Mutating a nanobody against a stress-response A/B barrel domain-containing protein

Target sequence: MPSPEPNYTISMIVHTFAFRWKPEATQDQKDRALTEIRALQGQIPGLLETMAGVNISPRSQGYELGGVMKFADKAALDAYSDHPVHQKLLSWLMPLINPIEVDFEA

Starting nanobody sequence: QVQLVETGGGLVQPGGSLKLSCAASGSTSRILLMGWYRQAPGKQRELVATMTKAGATNSEDSVKGRFTISRDNAKNTVYLQMNSLKPEDTAVYYCNAFFTRGYVEEYWGQGTQVTVSS

Folding the sequences together gives this model.
Amino acid sequence: MPSPEPNYTISMIVHTFAFRWKPEATQDQKDRALTEIRALQGQIPGLLETMAGVNISPRSQGYELGGVMKFADKAALDAYSDHPVHQKLLSWLMPLINPIEVDFEA
Amino acid sequence: QVQLVETGGGLVQPGGSLKLSCAASGSTSRILLMGWYRQAPGKQRELVATMTKAGATNSEDSVKGRFTISRDNAKNTVYLQMNSLKPEDTAVYYCNAFFTRGYVEEYWGQGTQVTVSS
Repeated sequence: MPSPEPNYTISMIVHTFAFRWKPEATQDQKDRALTEIRALQGQIPGLLETMAGVNISPRSQGYELGGVMKFADKAALDAYSDHPVHQKLLSWLMPLINPIEVDFEA
Repeated sequence: QVQLVETGGGLVQPGGSLKLSCAASGSTSRILLMGWYRQAPGKQRELVATMTKAGATNSEDSVKGRFTISRDNAKNTVYLQMNSLKPEDTAVYYCNAFFTRGYVEEYWGQGTQVTVSS
């Protein structure tokens, strides 16, 4: 008997990130970052899901904020880079963080 | 690698104006954000204003409405227009750029002195 067809799932682009904070970052700035990252949902074309929060892992290596953004495709992820809402966030956030990113298809 | 050169500092009376320039040269295509910091004697360096490659800006509350960051992309140059200067604006002003080559790096100019005094 022939084998059944493989079961394929629909995939997307998962953008994950985490921040270590520079010493000068204040708690108000950390709270603002979390709020503004969550608020990206609904403002970015092709952004399907956004989750972000404070890192609770005992194996954090100093990364205190983490997040996940799910994009419909690679083009949507690429367009996010230059989107005005994202750019406004970067204008004040980038100087306060040391980020790491992991992007994958899922 | 990138070099950043600041110009335009000087001595000015309270209420006066200056325009600082920061020219970037070298491998400038990967600049994410450029900005200005300042450091007064005995104080820590503080952010003044930033601009992203797409033109989004941020500035410190104490300079809003008085300082404006702008750019000339053809010259890879960012400017800081400083109006209504006060003695507390006296500092060395540094240009800064954030780059990516798989990770984020910061590059700094050597600074330009701004002195606001009667």

The site is a mostly helical patch of the target, running from polar Q87, K88 and S91 to hydrophobic L90, W92, M94 and P95, with P99 on a strand and K22 in a loop. The nanobody's CDR2 covers target Q87 to W92. CDR1 meets target S91 and P95, and CDR3 reaches target M94, P95, P99 and K22.

All structures and binding outcomes here are computed, and none is measured. Numbering runs sequentially along each chain and follows no antibody scheme. Residues belong to the binder unless marked as the target's. Each mutant is made from and compared with the current lead, initially the starting nanobody.

1. L32A+L33F+A54V+N58G. L32 grazes target M94, and L33 rests on target S91 and P95. A54 hydrogen-bonds through its backbone to target Q87, and N58 lies against target S91 and W92. The mutant ranks far worse, and no reliable binding arrangement emerges. Enlarging two contact residues while trimming two others may spoil the fit to the helical surface.

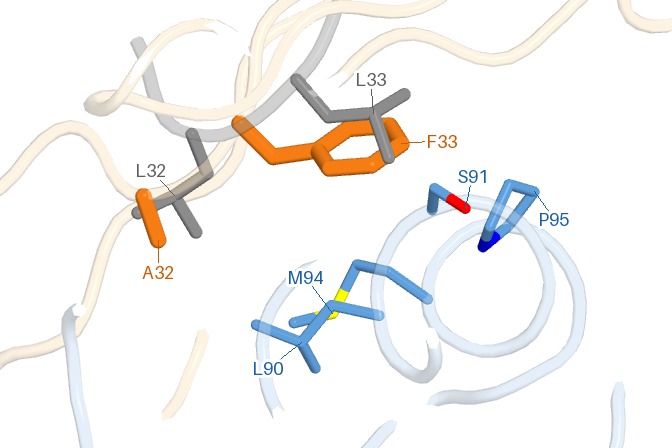
L33F and L32A beside target L90, S91, M94 and P95, with old side chains gray, new ones orange and target residues blue. These views use one predicted model apiece and draw its polar contacts as dashes; the discussion ignores those that don't recur across predictions.

2. L32R+T50I+T57S+E106I. L32 lies at the edge of target M94, and T50 hydrogen-bonds to the backbone of target S91. The T57 backbone bonds to target K88 and S91, while E106 forms a salt bridge with target K22. Predicted affinity falls sharply, and the complex is too uncertain to assign contacts. Isoleucine offers neither a hydroxyl nor a charge, so two polar links are probably lost.

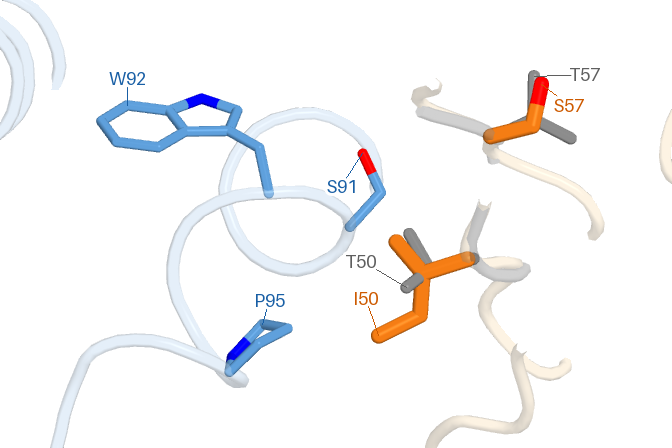
T50I and T57S, overlaid on the lead's pose, near target S91, W92 and P95.

3. I31V+K53R+N58Y+T100D. I31 and T100 have no stable contact, K53 brushes target Q87, and N58 meets target S91 and W92. This combination is predicted to be beneficial and becomes the current lead. R53 forms a salt bridge with target D82, and Y58 lies against target S91 and W92. L32 settles onto target M94 as V104 leaves it, and T57 loses its bond to target S91. Arginine's reach and an aromatic ring beside tryptophan could both help, though neither is tested alone.

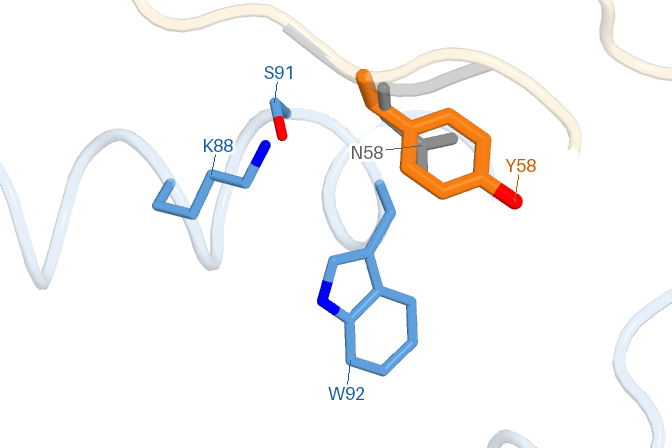
N58Y with target K88, S91 and W92.

4. L32Y+T52E+R53K+A56S. L32 touches target M94, R53 pairs with target D82, and A56 rests on target Q87. T52 hydrogen-bonds to that glutamine and fits against target L90 and S91. The mutant scores far below the lead and cannot be placed with confidence. One plausible cause is forcing a longer, charged glutamate into threonine's partly hydrophobic niche.

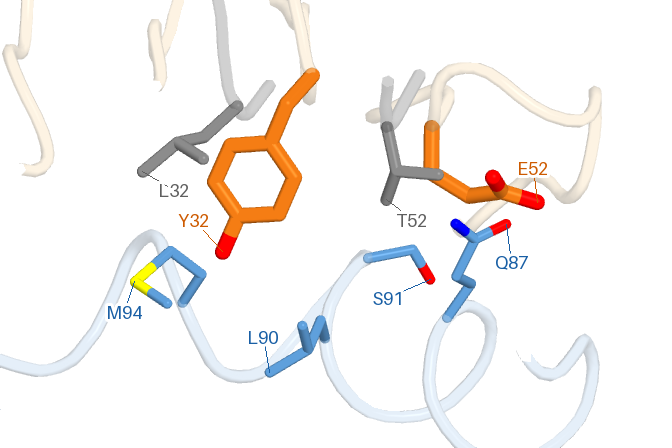
T52E and L32Y with target Q87, L90, S91 and M94.

5. L32I+T57V+F98P+E106M. L32 and F98 share target M94, and F98 also covers target P95. The T57 backbone bonds to target K88, and E106 pairs with target K22. The set is predicted to be strongly deleterious, leaving no dependable model of the complex. Proline may distort the base of CDR3, and methionine cannot replace a salt bridge.

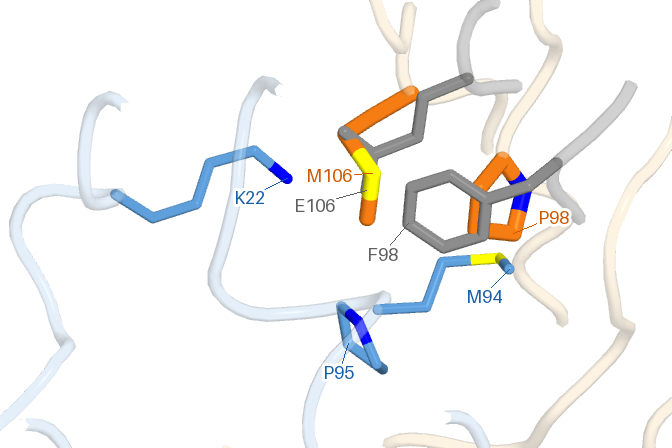
F98P and E106M, overlaid on the lead's pose, near target K22, M94 and P95.

6. L33I+T50Q+T57G+F98L. L33 spans target S91, M94 and P95, sharing the last two with F98. T50 and T57 hydrogen-bond to target S91 and K88, respectively. The result ranks far worse, with its binding geometry unresolved. Glutamine may be too long for position 50 and glycine may loosen CDR2, but the four effects cannot be separated.

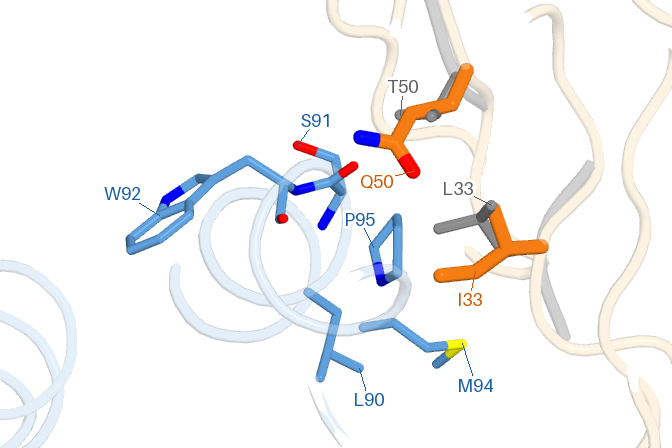
L33I and T50Q, overlaid on the lead's pose, near target S91, W92, M94 and P95.

7. L32I+T50D+R53Q+T57D. In the lead, these four residues contact target M94, S91, D82 and K88, respectively. Predicted affinity drops steeply, and the new contacts cannot be determined. Glutamine lacks the charge that pairs with target D82. Aspartate at position 50 probably also pays a price for shedding water next to the target's backbone.

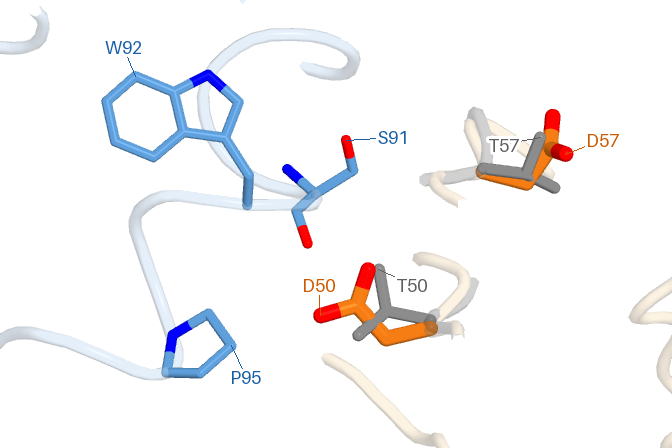
T50D and T57D, overlaid on the lead's pose, near target S91, W92 and P95.

8. L32M+L33T+T52H+Y58M. Both leucines touch target M94, T52 nestles among target Q87, L90 and S91, and Y58 covers target S91 and W92. This mutant scores far below the lead and yields no convincing complex. Histidine may crowd position 52, while threonine at 33 offers less hydrophobic surface.

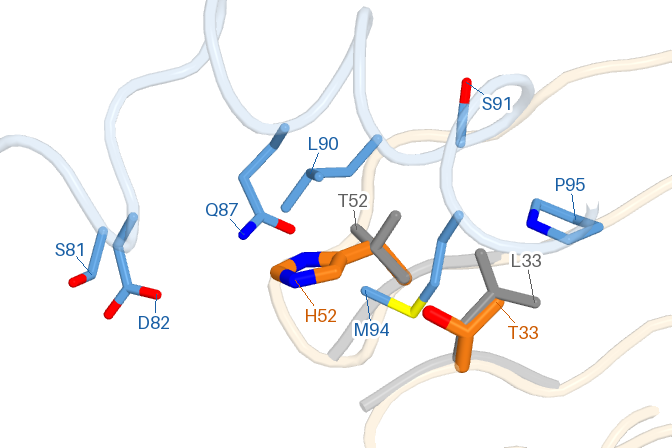
T52H and L33T, overlaid on the lead's pose, near target Q87, L90, S91, M94 and P95.

9. L33I+A56V+T57L+Y58R. L33 contacts target S91, M94 and P95, and A56 contacts target Q87. T57 bonds to target K88, and Y58 sits on target S91 and W92. The mutations are predicted to be strongly deleterious. V56 and R58 keep their predecessors' partners, but I33 retains only target M94, and L57 makes no stable contact. V104 replaces L32 on target M94, T50 loses its hydrogen bond, and T52 leaves target L90. Losses at unmutated positions suggest that the whole binding face shifts.

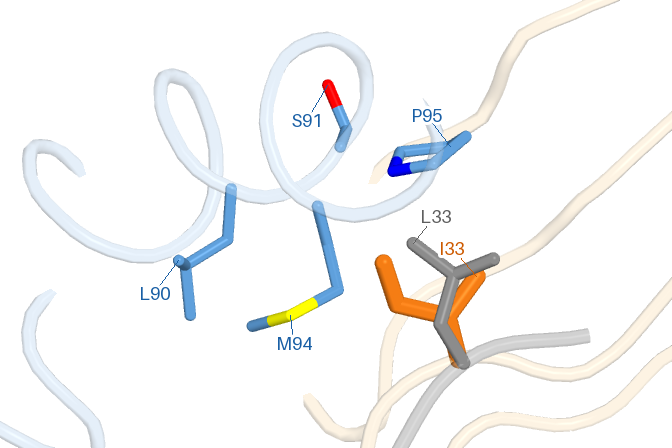
L33I with target L90, S91, M94 and P95.

10. R53K+A54F+A56V+Y58H. R53 pairs with target D82, while A54 touches target D82 and bonds through its backbone to target Q87. A56 also meets target Q87, and Y58 meets target S91 and W92. The mutant ranks worse. H58 keeps both partners and V56 adds target K88, but K53 only skims target D82 and Q87. F54 touches those two without the backbone bond, and T52 slips off target L90. The added bulk apparently fails to make up for two lost polar links.

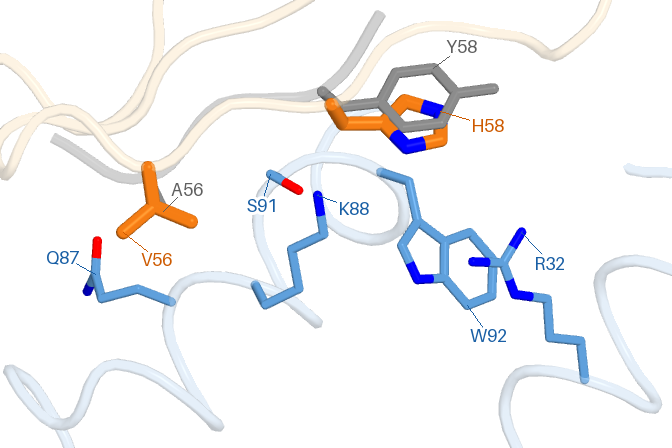
Y58H and A56V with target Q87, K88, S91 and W92.

11. L32F+T50N+G55D+Y58Q. L32 rests on target M94, T50 bonds to the backbone of target S91, and Y58 lies on target S91 and W92. G55 has no lasting contact. Predicted affinity falls a long way. Yet F32 still meets target M94, now joined by V104, and both N50 and Q58 bond to the backbone of target S91. Q58 also touches target W92, while T52 loses target L90. These contacts do not readily explain so large a drop.

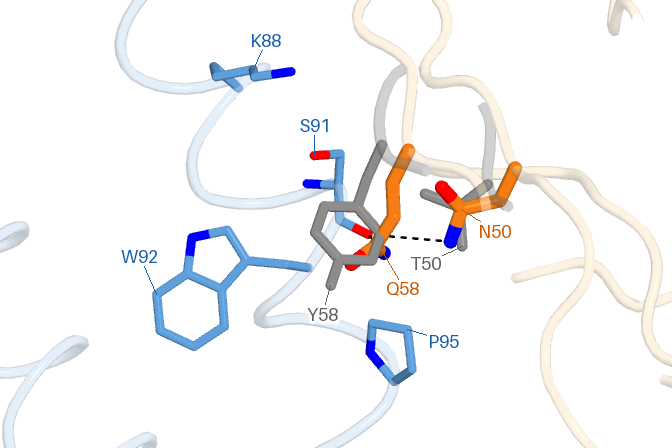
Y58Q and T50N with target K88, S91, W92 and P95.

12. T52V+A54F+F98M+E106I. T52 and A54 both hydrogen-bond to target Q87, F98 covers target M94 and P95, and E106 pairs with target K22. The mutant ranks far worse, and its position on the target is uncertain. Valine has threonine's shape without its hydroxyl, and isoleucine is uncharged, so missing polar interactions are a likely contributor.

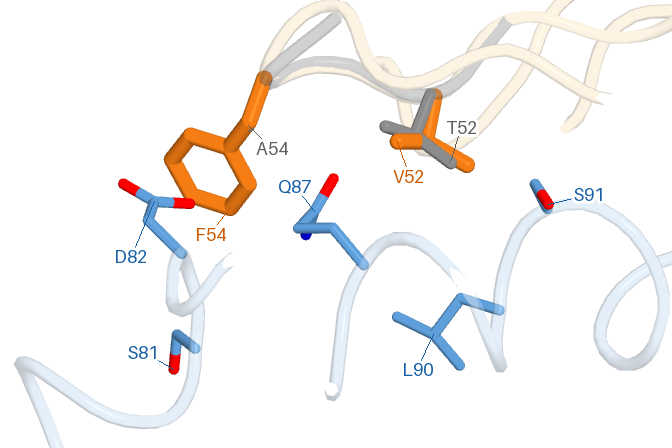
T52V and A54F, overlaid on the lead's pose, near target D82, Q87, L90 and S91.

13. L32I+L33I+Y58H+F98I. L32, L33 and F98 gather around target M94, and the last two also touch target P95. Y58 lies against target S91 and W92. Predicted affinity rises, making this the current lead. I32, I33 and H58 keep the existing partners. I98 holds target M94 but gives up target P95, and V104 regains target M94. Compact, branched side chains may fit together better around the methionine. L32I, L33I and Y58H each appeared in losing mutants, so a poor combination does not rule out its members.

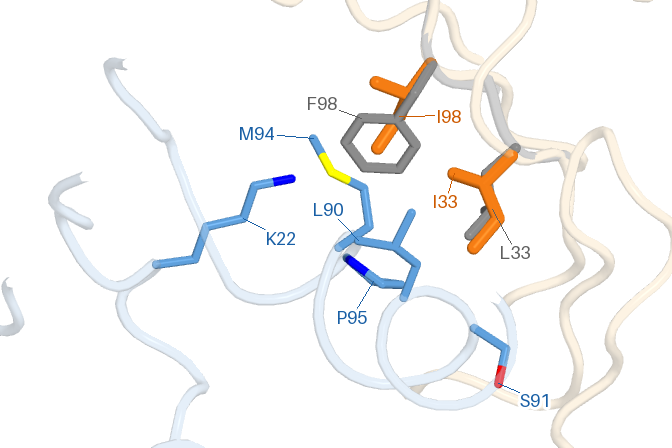
L33I and F98I with target K22, L90, S91, M94 and P95.

14. I33F+A54G+T57K+H58R. I33 spans target S91, M94 and P95, and H58 meets target S91 and W92. The A54 and T57 backbones bond to target Q87 and K88, respectively. The mutant scores far below the new lead, with no trustworthy placement. Phenylalanine may be too large at 33, as in mutant 1, and two added positive charges may repel target K88.

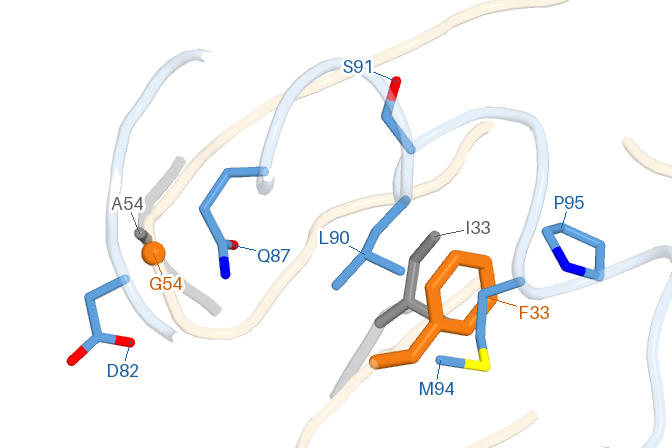
I33F and A54G with target D82, Q87, S91, M94 and P95.

15. R53K+D100T+R101G+G102T. R53 forms the salt bridge with target D82, whereas the three CDR3 residues have no stable contact. The set is predicted to be deleterious. K53 merely brushes target Q87, I33 loses target S91 and P95, and I98 picks up target P95. Lysine again fails to reproduce arginine's salt bridge, which may explain the decline, although a reshaped CDR3 could contribute.

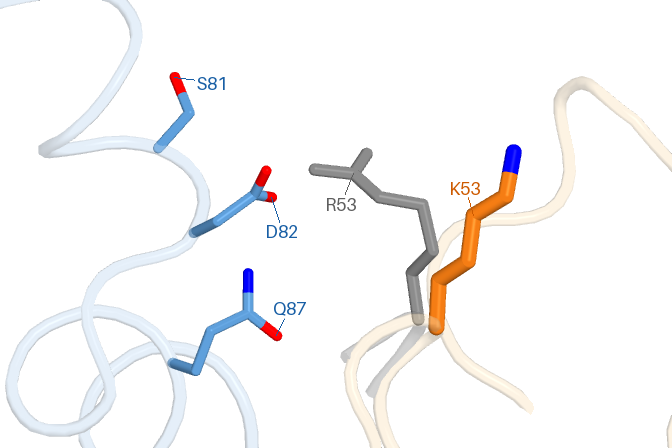
R53K with target S81, D82 and Q87.

16. V31I+I33L+R53K+A56V. V31 has no lasting contact, and I33 covers target S91, M94 and P95. R53 pairs with target D82, and A56 touches target Q87. The mutant ranks far worse. L33 misses target M94, K53 makes no salt bridge, and A54 loses its backbone bond to target Q87. New contacts from V56 to target K88 and from L47 to target P95 seem too little to offset these losses.

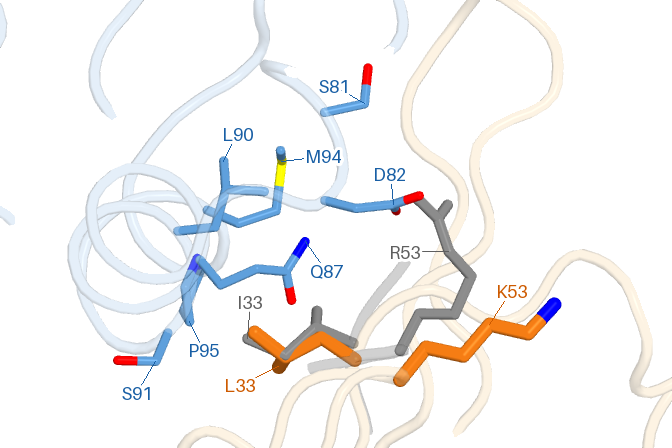
I33L and R53K with target D82, Q87, S91, M94 and P95.

The best design is mutant 13, which ranks far better than the start in the predictions. Including what it inherits from mutant 3, it carries I31V+L32I+L33I+K53R+N58H+F98I+T100D.

Final sequence: QVQLVETGGGLVQPGGSLKLSCAASGSTSRVIIMGWYRQAPGKQRELVATMTRAGATHSEDSVKGRFTISRDNAKNTVYLQMNSLKPEDTAVYYCNAIFDRGYVEEYWGQGTQVTVSS

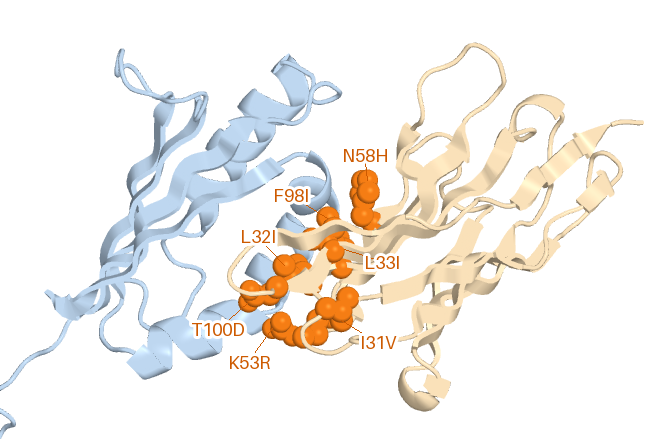
The final complex, with the target pale blue, the binder pale orange and side chains that differ from the start as orange spheres.

The predictions favor a compact hydrophobic cluster around target M94, built from I32, I33, I98 and V104, with I33 extending to target P95 and V104 to target P99. They also favor small hydroxyl-bearing residues against the helical surface: T50 for the backbone of target S91, and T52 for target Q87 and L90. Both improved designs place a ring, tyrosine or histidine, at position 58 beside target W92. Salt bridges from R53 to target D82 and from E106 to target K22 flank the patch, with arginine preferred to lysine at 53.

Every mutant that replaces T50, T52, A54, A56, T57 or E106 ranks worse, so the predictions favor keeping them, along with the backbone bonds from A54 and T57 to target Q87 and K88. They also argue against aromatic bulk at 32 or 33, proline at 98 and arginine at 58. Because the mutations always come in groups, these preferences are inferences from combinations.